# Shaping a minibinder against a hydroxyacylglutathione hydrolase family protein

The starting design is a 67-residue minibinder that lays its first strand alongside a strand of its target, a hydroxyacylglutathione hydrolase family protein from Bacillota. All structures and binding effects here are computed, not measured.

Target sequence: MMEINPVKAFSDNYIWVMEEGAEAVIVDPGEAGDVLAYLDKKALNLTAILLTHKHDDHIGGVRKILEKYPETPIFGPVETTDLATQVVKEGDTFNLFGKEVKVFKTAGHTEEHISFLIEDVLFSGDALFSGGCGRVFTGDYQAQYDALQKFNQL

Starting binder: QLPRSFIIIIKDGKLRVQYYVPKNPDSEEDEKREVELSREEVEGLSLYEISKLIFEKISKAEAERLQ

Predicted complex (target, then binder):
Amino acid sequence: MMEINPVKAFSDNYIWVMEEGAEAVIVDPGEAGDVLAYLDKKALNLTAILLTHKHDDHIGGVRKILEKYPETPIFGPVETTDLATQVVKEGDTFNLFGKEVKVFKTAGHTEEHISFLIEDVLFSGDALFSGGCGRVFTGDYQAQYDALQKFNQL
Amino acid sequence: QLPRSFIIIIKDGKLRVQYYVPKNPDSEEDEKREVELSREEVEGLSLYEISKLIFEKISKAEAERLQ
């Protein structure tokens, strides 16, 4: 029922589009143009934006998207409070498509980075990026570890 | 080049890491790929260590595909 489709952003990243019926939720829209064209082409109504962290390549399209969809709820961590209409943190839940979303603090890449779990799907943003780039990030990894270990046992 | 973005499906005690790569070096079309981590592989690891394991598995899988 719910589908997840990628829309390319920049040369090396994706905007994730969750779709059910005529409704869409997008994750980390670093650019606006291609995802807006995608929504128009598929006749999808944007019902929420999810932000994992504050970096420009994950938030850079938000303001342009809001020009077309000005009432869109935006769920994001405290570091995105200038954009988020709903600031969420570790342990918070909310609903998309009538399904529960759980929020996990997955700090490391940024200090306030979060991940979203809906059904079996984890949108981890850049929380798992550091192993590919070899950079050492400081932060509290305990919540990150707990989230993945807990769900690995399901 | 290794992918930067992926999604993780957590089901039946496994992490299924889905990522996208170009079908060939100059293609604008992408193709979905998947690697898997078991509970035993991730248990006790930090997120950084899990991240390294994901990229090691992706790197190995993509290298084998070119043989």
């Amino acid at each position: 029922m719910m589908e997840i489709n990628p829309v390319k952003a920049f040369s090396d990243n994706y905007i994730w589009v969750m779709e059910e019926g005529a409704e869409a939720v997008i994750v980390d829209p670093g650019e606006a143009g291609d995802v807006l064209a995608y929504l128009d082409k598929k006749a999808l109504n944007l019902t929420a934006i999810l932000l994992t962290h504050k970096h420009d390549d994950h938030i850079g399209g938000v303001r342009k998207i809001l020009e077309k969809y000005p009432e869109t709820p935006i769920f994001g961590p405290v570091e995105t409070t200038d954009l988020a209409t709903q600031v969420v943190k570790e342990g918070d839940t909310f609903n998309l498509f009538g399904k529960e979303v759980k929020v996990f603090k997955t700090a490391g890449h940024t200090e306030e980075h979060i991940s979203f779990l809906i059904e079996d799907v984890l949108f981890s943003g850049d929380a798992l990026f550091s192993g590919g780039c070899g950079r050492v990030f400081t932060g509290d990894y305990q919540a990150q570890y707990d989230a993945l270990q807990k769900f690995n046992q399901l | 080049q290794l992918p930067r973005s992926f999604i993780i499906i957590i089901k039946d005690g496994k992490l299924r890491v889905q990522y996208y790569v170009p079908k060939n070096p100059d293609s604008e079309e992408d193709e979905k790929r998947e690697v898997e981590l078991s509970r035993e592989e991730v248990e006790g690891l930090s997120l950084y260590e899990i991240s390294k394991l994901i990229f090691e598995k992706i790197s190995k899988a993509e290298a084998e595909r070119l043989q």

Binder Ile8 and Ile10 form backbone hydrogen bonds with target Leu122 and Asp120, while binder Ile7 nestles against target Ile4, Trp16 and Phe123. The binder's helix covers the target loop around Leu128. Salt bridges join binder Arg4 to target Asp57 and Asp126, and binder Asp30 to target Lys8. This design is the first running best, and every replacement is made in the binder.

## Step 1

What do S5N, I10L and L47A do together?

Result: The variant comes out behind in the prediction and is dropped. Binder Asn5 trades packing on target Tyr14 for a hydrogen bond to its backbone. Binder Leu10 meets target Leu154 instead of Phe151, and the small Ala47 leaves target Ala127 and Leu128 for Gln144. The helix also loses contacts with target Ser130 and Gly131, which may explain the setback, though no single replacement can be blamed.

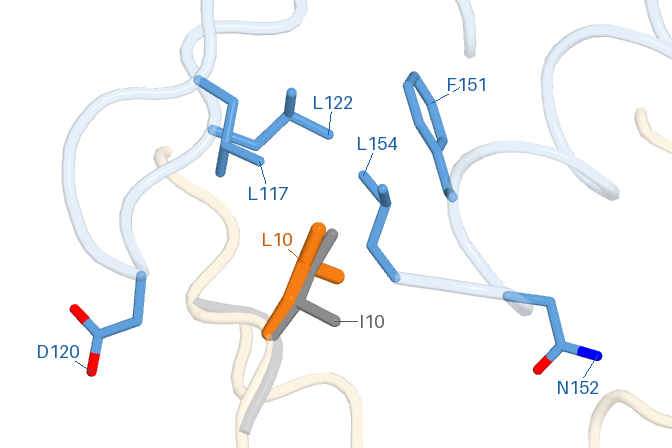
I10L near target Leu122, Phe151 and Leu154, with the old side chain gray, the new one orange and target residues blue. Throughout, dashed lines are the polar contacts of just the one model drawn; some don't hold up in repeat predictions, and the text doesn't count them.

## Step 2

How does L47A fare alongside E43K?

Result: The prediction is essentially unchanged, so the starting design stays. Binder loop position 43 has no lasting target contact as glutamate or lysine. In the helix, Ala47 gives up leucine's packing and only grazes target Leu128 and Tyr145, suggesting that this packing is dispensable.

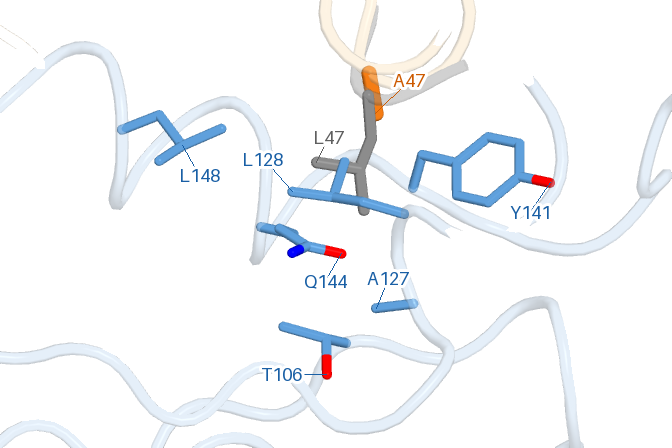
L47A beside target Ala127, Leu128 and Gln144.

## Step 3

What follows from K11H, G13A and L15E?

Result: The predicted effect is strongly negative, and the set is discarded. Beforehand, binder Lys11 rests on target Asp120, while binder Gly13 and Leu15 make no stable target contact. The variant cannot be placed reliably, so contacts offer no explanation. Losing a flexible loop glycine or charging a hydrophobic strand position might disturb the binder's fold.

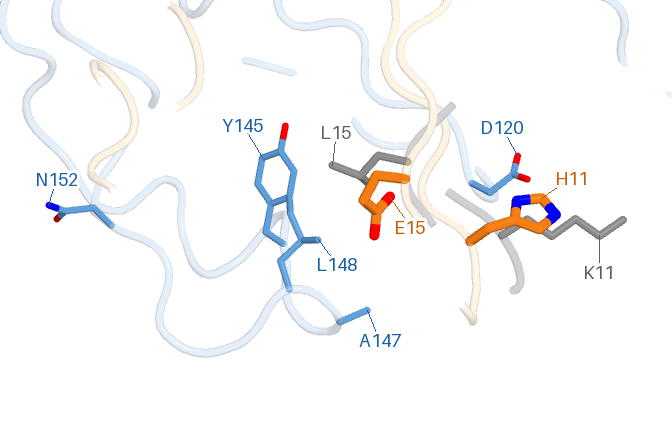
K11H and L15E with target Asp120, Leu148 and Asn152.

## Step 4

Where do S5Y, I7T and D30P leave the design?

Result: It comes out far behind in the prediction, and none is kept. The original residues engage target Asn13, Tyr14, Lys8 and the hydrophobic patch around Trp16, whereas the variant has no dependable position on the target. Threonine offers that patch less nonpolar surface, and proline removes a charge and suits strands poorly. Either could contribute, as could the bulky tyrosine.

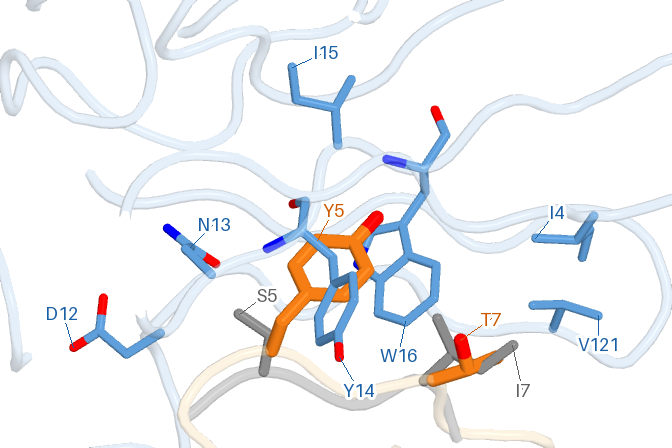
S5Y and I7T, overlaid on the earlier design's pose, near target Ile4, Asn13, Tyr14 and Trp16.

## Step 5

What does E43K do alone?

Result: The predicted effect is neutral, and the running best stands. Neither side chain holds a target contact, which probably explains why reversing the charge matters little. Elsewhere, binder Arg4 gains a salt bridge with target Asp12 without evident benefit.

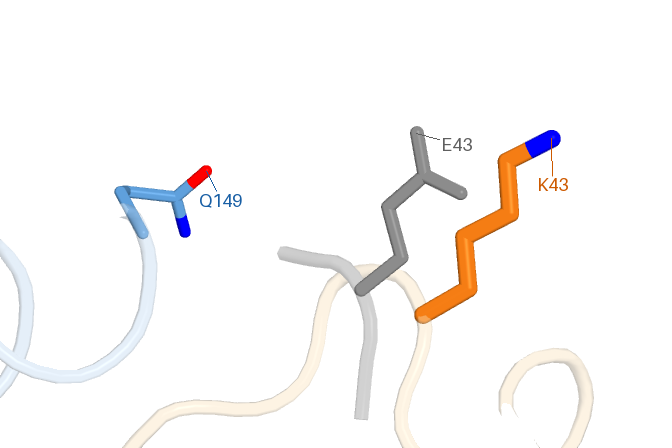
E43K near target Gln149.

## Step 6

How do K11N, E43M and F55H compare with the running best?

Result: They come out about level in the prediction and are not adopted. Binder Asn11 only brushes target Asp120, where lysine packs, and binder Met43 skims target Gln149 and Asn152. In the helix, His55 retains phenylalanine's contact with target Gly132 but loses Phe129 and Gly131. These losses seem minor, or are offset by gains at binder Arg4 and Ile9.

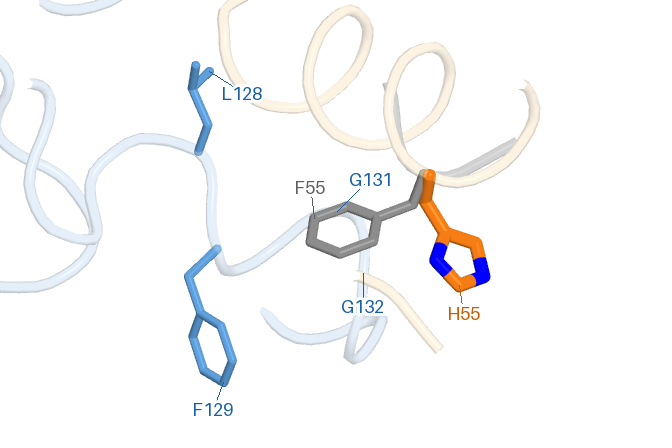
F55H beside target Phe129, Gly131 and Gly132.

## Step 7

What happens when Y48T removes a ring from the binder's helix?

Result: Predicted binding hardly moves, and tyrosine stays. Its ring lies against target Ser130 and Gly131, whereas threonine just reaches target Val136. The ring's packing on this loop apparently adds little.

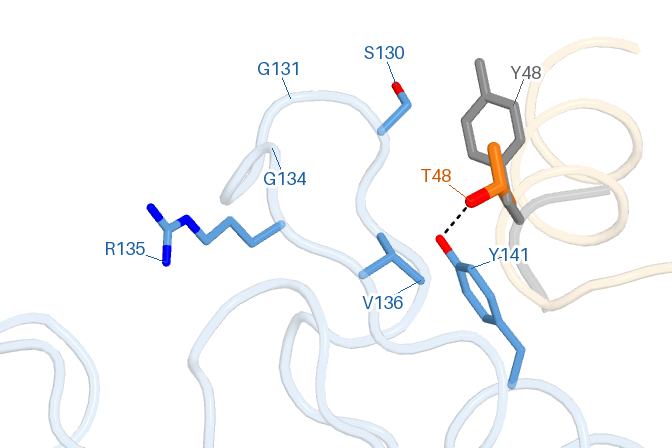
Y48T with target Ser130, Gly131 and Val136.

## Step 8

What comes of combining L15W and L47A?

Result: The pair is predicted to strengthen binding and becomes the running best. On the binder's second strand, Trp15 packs against and hydrogen-bonds to target Asn152, where leucine has no steady partner. Binder Ala47 again exchanges target Ala127 and Leu128 for Gln144. Steps 2 and 5 suggest that L47A is neutral, so tryptophan's longer reach is a plausible cause, but it is never tested alone.

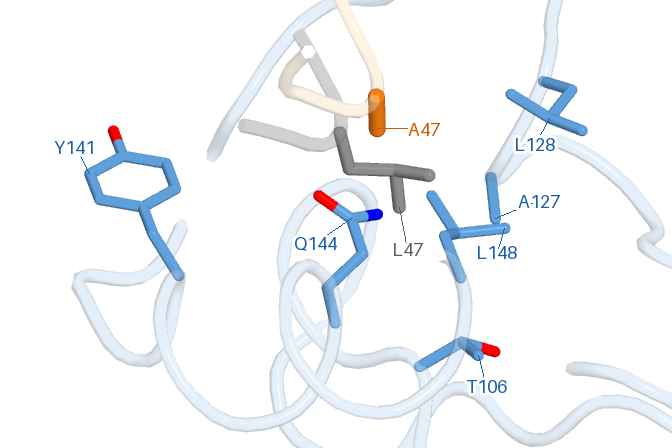
L47A among target Ala127, Leu128, Gln144 and Leu148.

## Step 9

How does I10L behave by itself in this background?

Result: It is computed to be favorable and is carried forward. Binder Leu10 keeps the backbone bond to target Asp120 and the packing on Phe151, and restores a contact with target Leu122 lost in step 8. Binder Trp15 now meets target Phe151 too. Leucine's shape seems to suit this hydrophobic cluster. In step 1 it has different companions, no Trp15 and no lost contact to restore.

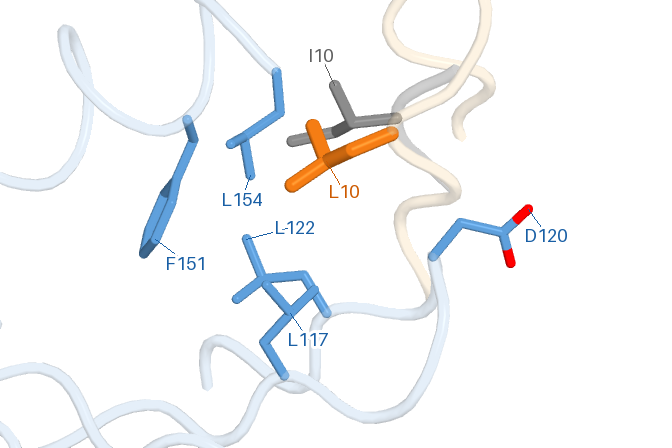
I10L beside target Asp120, Leu122 and Phe151.

## Step 10

What is the effect of I9L with D30A?

Result: The pair is predicted to weaken binding and is set aside. Binder Leu9 stays on target Asp120 but loses Val121. On the binder's third strand, Ala30 can form neither the salt bridge to target Lys8 nor the hydrogen bond to Tyr14. Both the packing and the polar losses could matter.

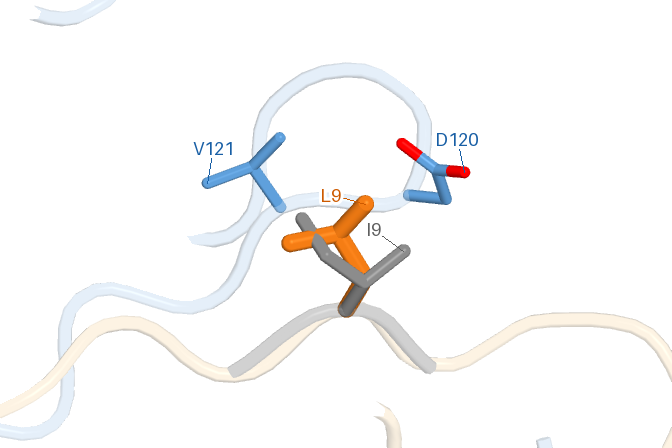
I9L next to target Asp120 and Val121.

## Step 11

Does R39K, which keeps a positive charge in a binder loop, change anything?

Result: The prediction is about even, so arginine remains. Lysine loses arginine's hydrogen bond to the backbone of target Asn152, but still packs there and bonds through its own backbone. The lost bond appears expendable.

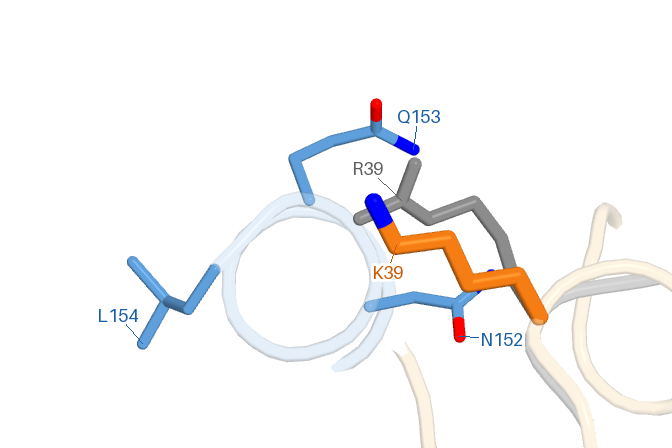
R39K with target Asn152, Gln153 and Leu154.

## Step 12

How do D30N, R39N and E43W fare together?

Result: The set is computed to be unfavorable and is not kept. Binder Asn30 still hydrogen-bonds to target Tyr14 but lacks the charge to pair with Lys8, while binder Asn39 preserves arginine's contacts. Binder Glu43 by now hydrogen-bonds to target Asn152 and Gln153, and tryptophan replaces those bonds with glancing contact. The salt bridge also disappears in step 10, which suggests, without isolating it, that it matters.

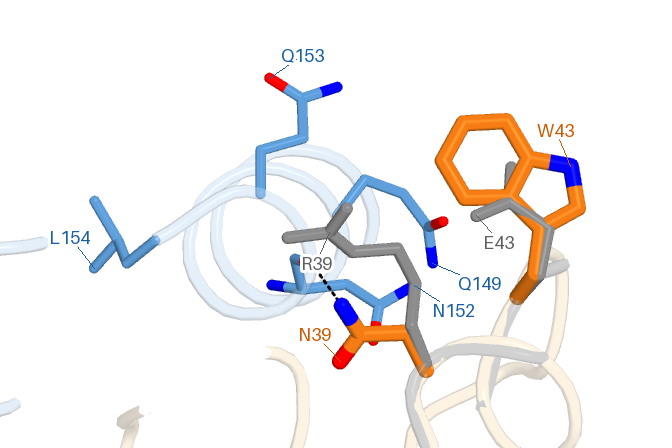
R39N and E43W near target Gln149, Asn152 and Gln153.

## Step 13

What do S5N, S46T and I58M bring?

Result: The variant comes out ahead in the prediction, and all three enter the running best. Binder Asn5 keeps serine's hydrogen bond to target Asn13, adds one to the Tyr14 backbone and packs against Tyr14 and Trp16. Binder Thr46, like serine, only grazes target Tyr145, and binder Met58 gains a faint touch on target Ser130. The longer amide is a tempting explanation, but it is not isolated and also appears in the unfavorable step 1.

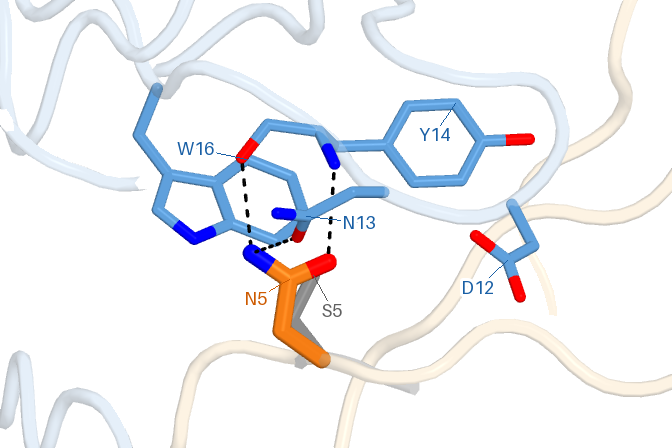
S5N beside target Asn13, Tyr14 and Trp16.

## Step 14

What happens with the larger side chains of F6Y, L10F and G13A?

Result: The computed effect is negligible, and the running best holds. Binder Tyr6 loses packing on target Phe129 but hydrogen-bonds to the Leu128 backbone. Binder Phe10 adds target Leu117 and Leu154 to its neighbors, while binder position 13 remains marginal. Losses elsewhere, including binder Trp15 against target Phe151, may cancel the gains.

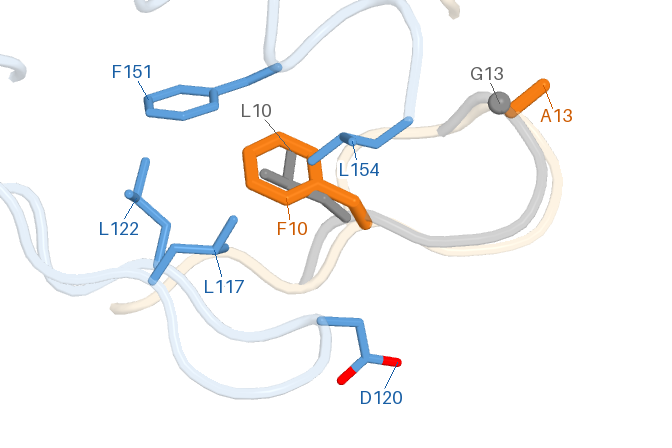
L10F and G13A with target Leu117, Leu122, Phe151 and Leu154.

## Step 15

How does the binder's helix take F55L?

Result: The two designs roughly tie in the prediction, and phenylalanine is retained. Both side chains rest on target Ser130, so an aromatic ring seems unnecessary here.

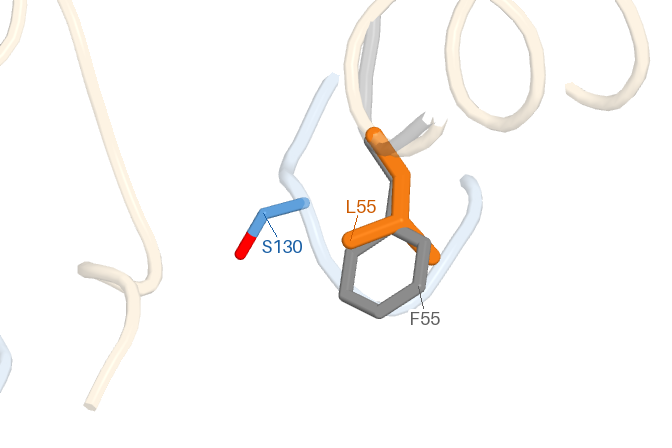
F55L next to target Ser130.

## Step 16

What does I8V do to the binder's first strand?

Result: Predicted binding stays much the same, and isoleucine is kept. The shorter valine preserves both the packing and the backbone hydrogen bond with target Leu122, which probably explains the tolerance, although binder Pro3, Arg4 and Phe55 lose contacts with target Ser130.

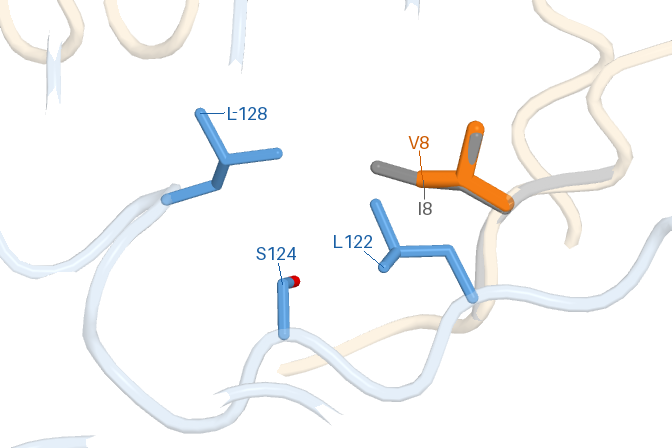
I8V near target Leu122, Ser124 and Leu128.

## What this target wants from a binder

The overall best is the design from step 13. It carries S5N, I10L, L15W, S46T, L47A and I58M, and comes out far ahead of the start in the prediction, with a confidently modelled interface.

Final binder: QLPRNFIIILKDGKWRVQYYVPKNPDSEEDEKREVELSREEVEGLTAYEISKLIFEKMSKAEAERLQ

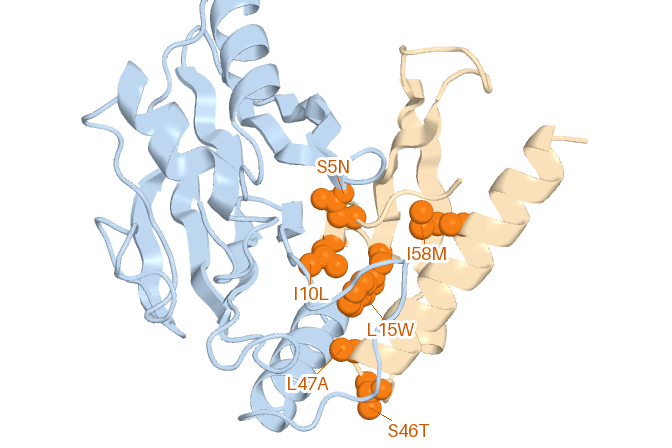
The final complex, with the target pale blue, the binder pale orange and side chains that differ from the start as orange spheres.

The predictions favor a binder strand that pairs with the backbone of target Asp120 and Leu122 and carries hydrophobic side chains. Binder Ile7 covers target Ile4, Trp16 and Phe123, position 8 accepts isoleucine or valine, and Leu10 fits against target Leu122 and Phe151. Nearby, the large binder Trp15 spans target Leu128, Leu148, Phe151 and Asn152.

Around this core, the favored design supplies polar partners: binder Asn5 for target Asn13 and Tyr14, acidic Asp30 for target Lys8, and Glu43 for target Asn152 and Gln153. Binder Arg4 pairs with target Asp12 and Asp57, and binder Tyr20 lies on target Pro6, Tyr14 and Trp16, though neither is varied. Binder positions 39, 47, 48 and 55 appear more forgiving.

The predictions disfavor combinations that remove the charge of binder Asp30, make position 7 polar or put an acid at position 15, though each warning rests on grouped replacements.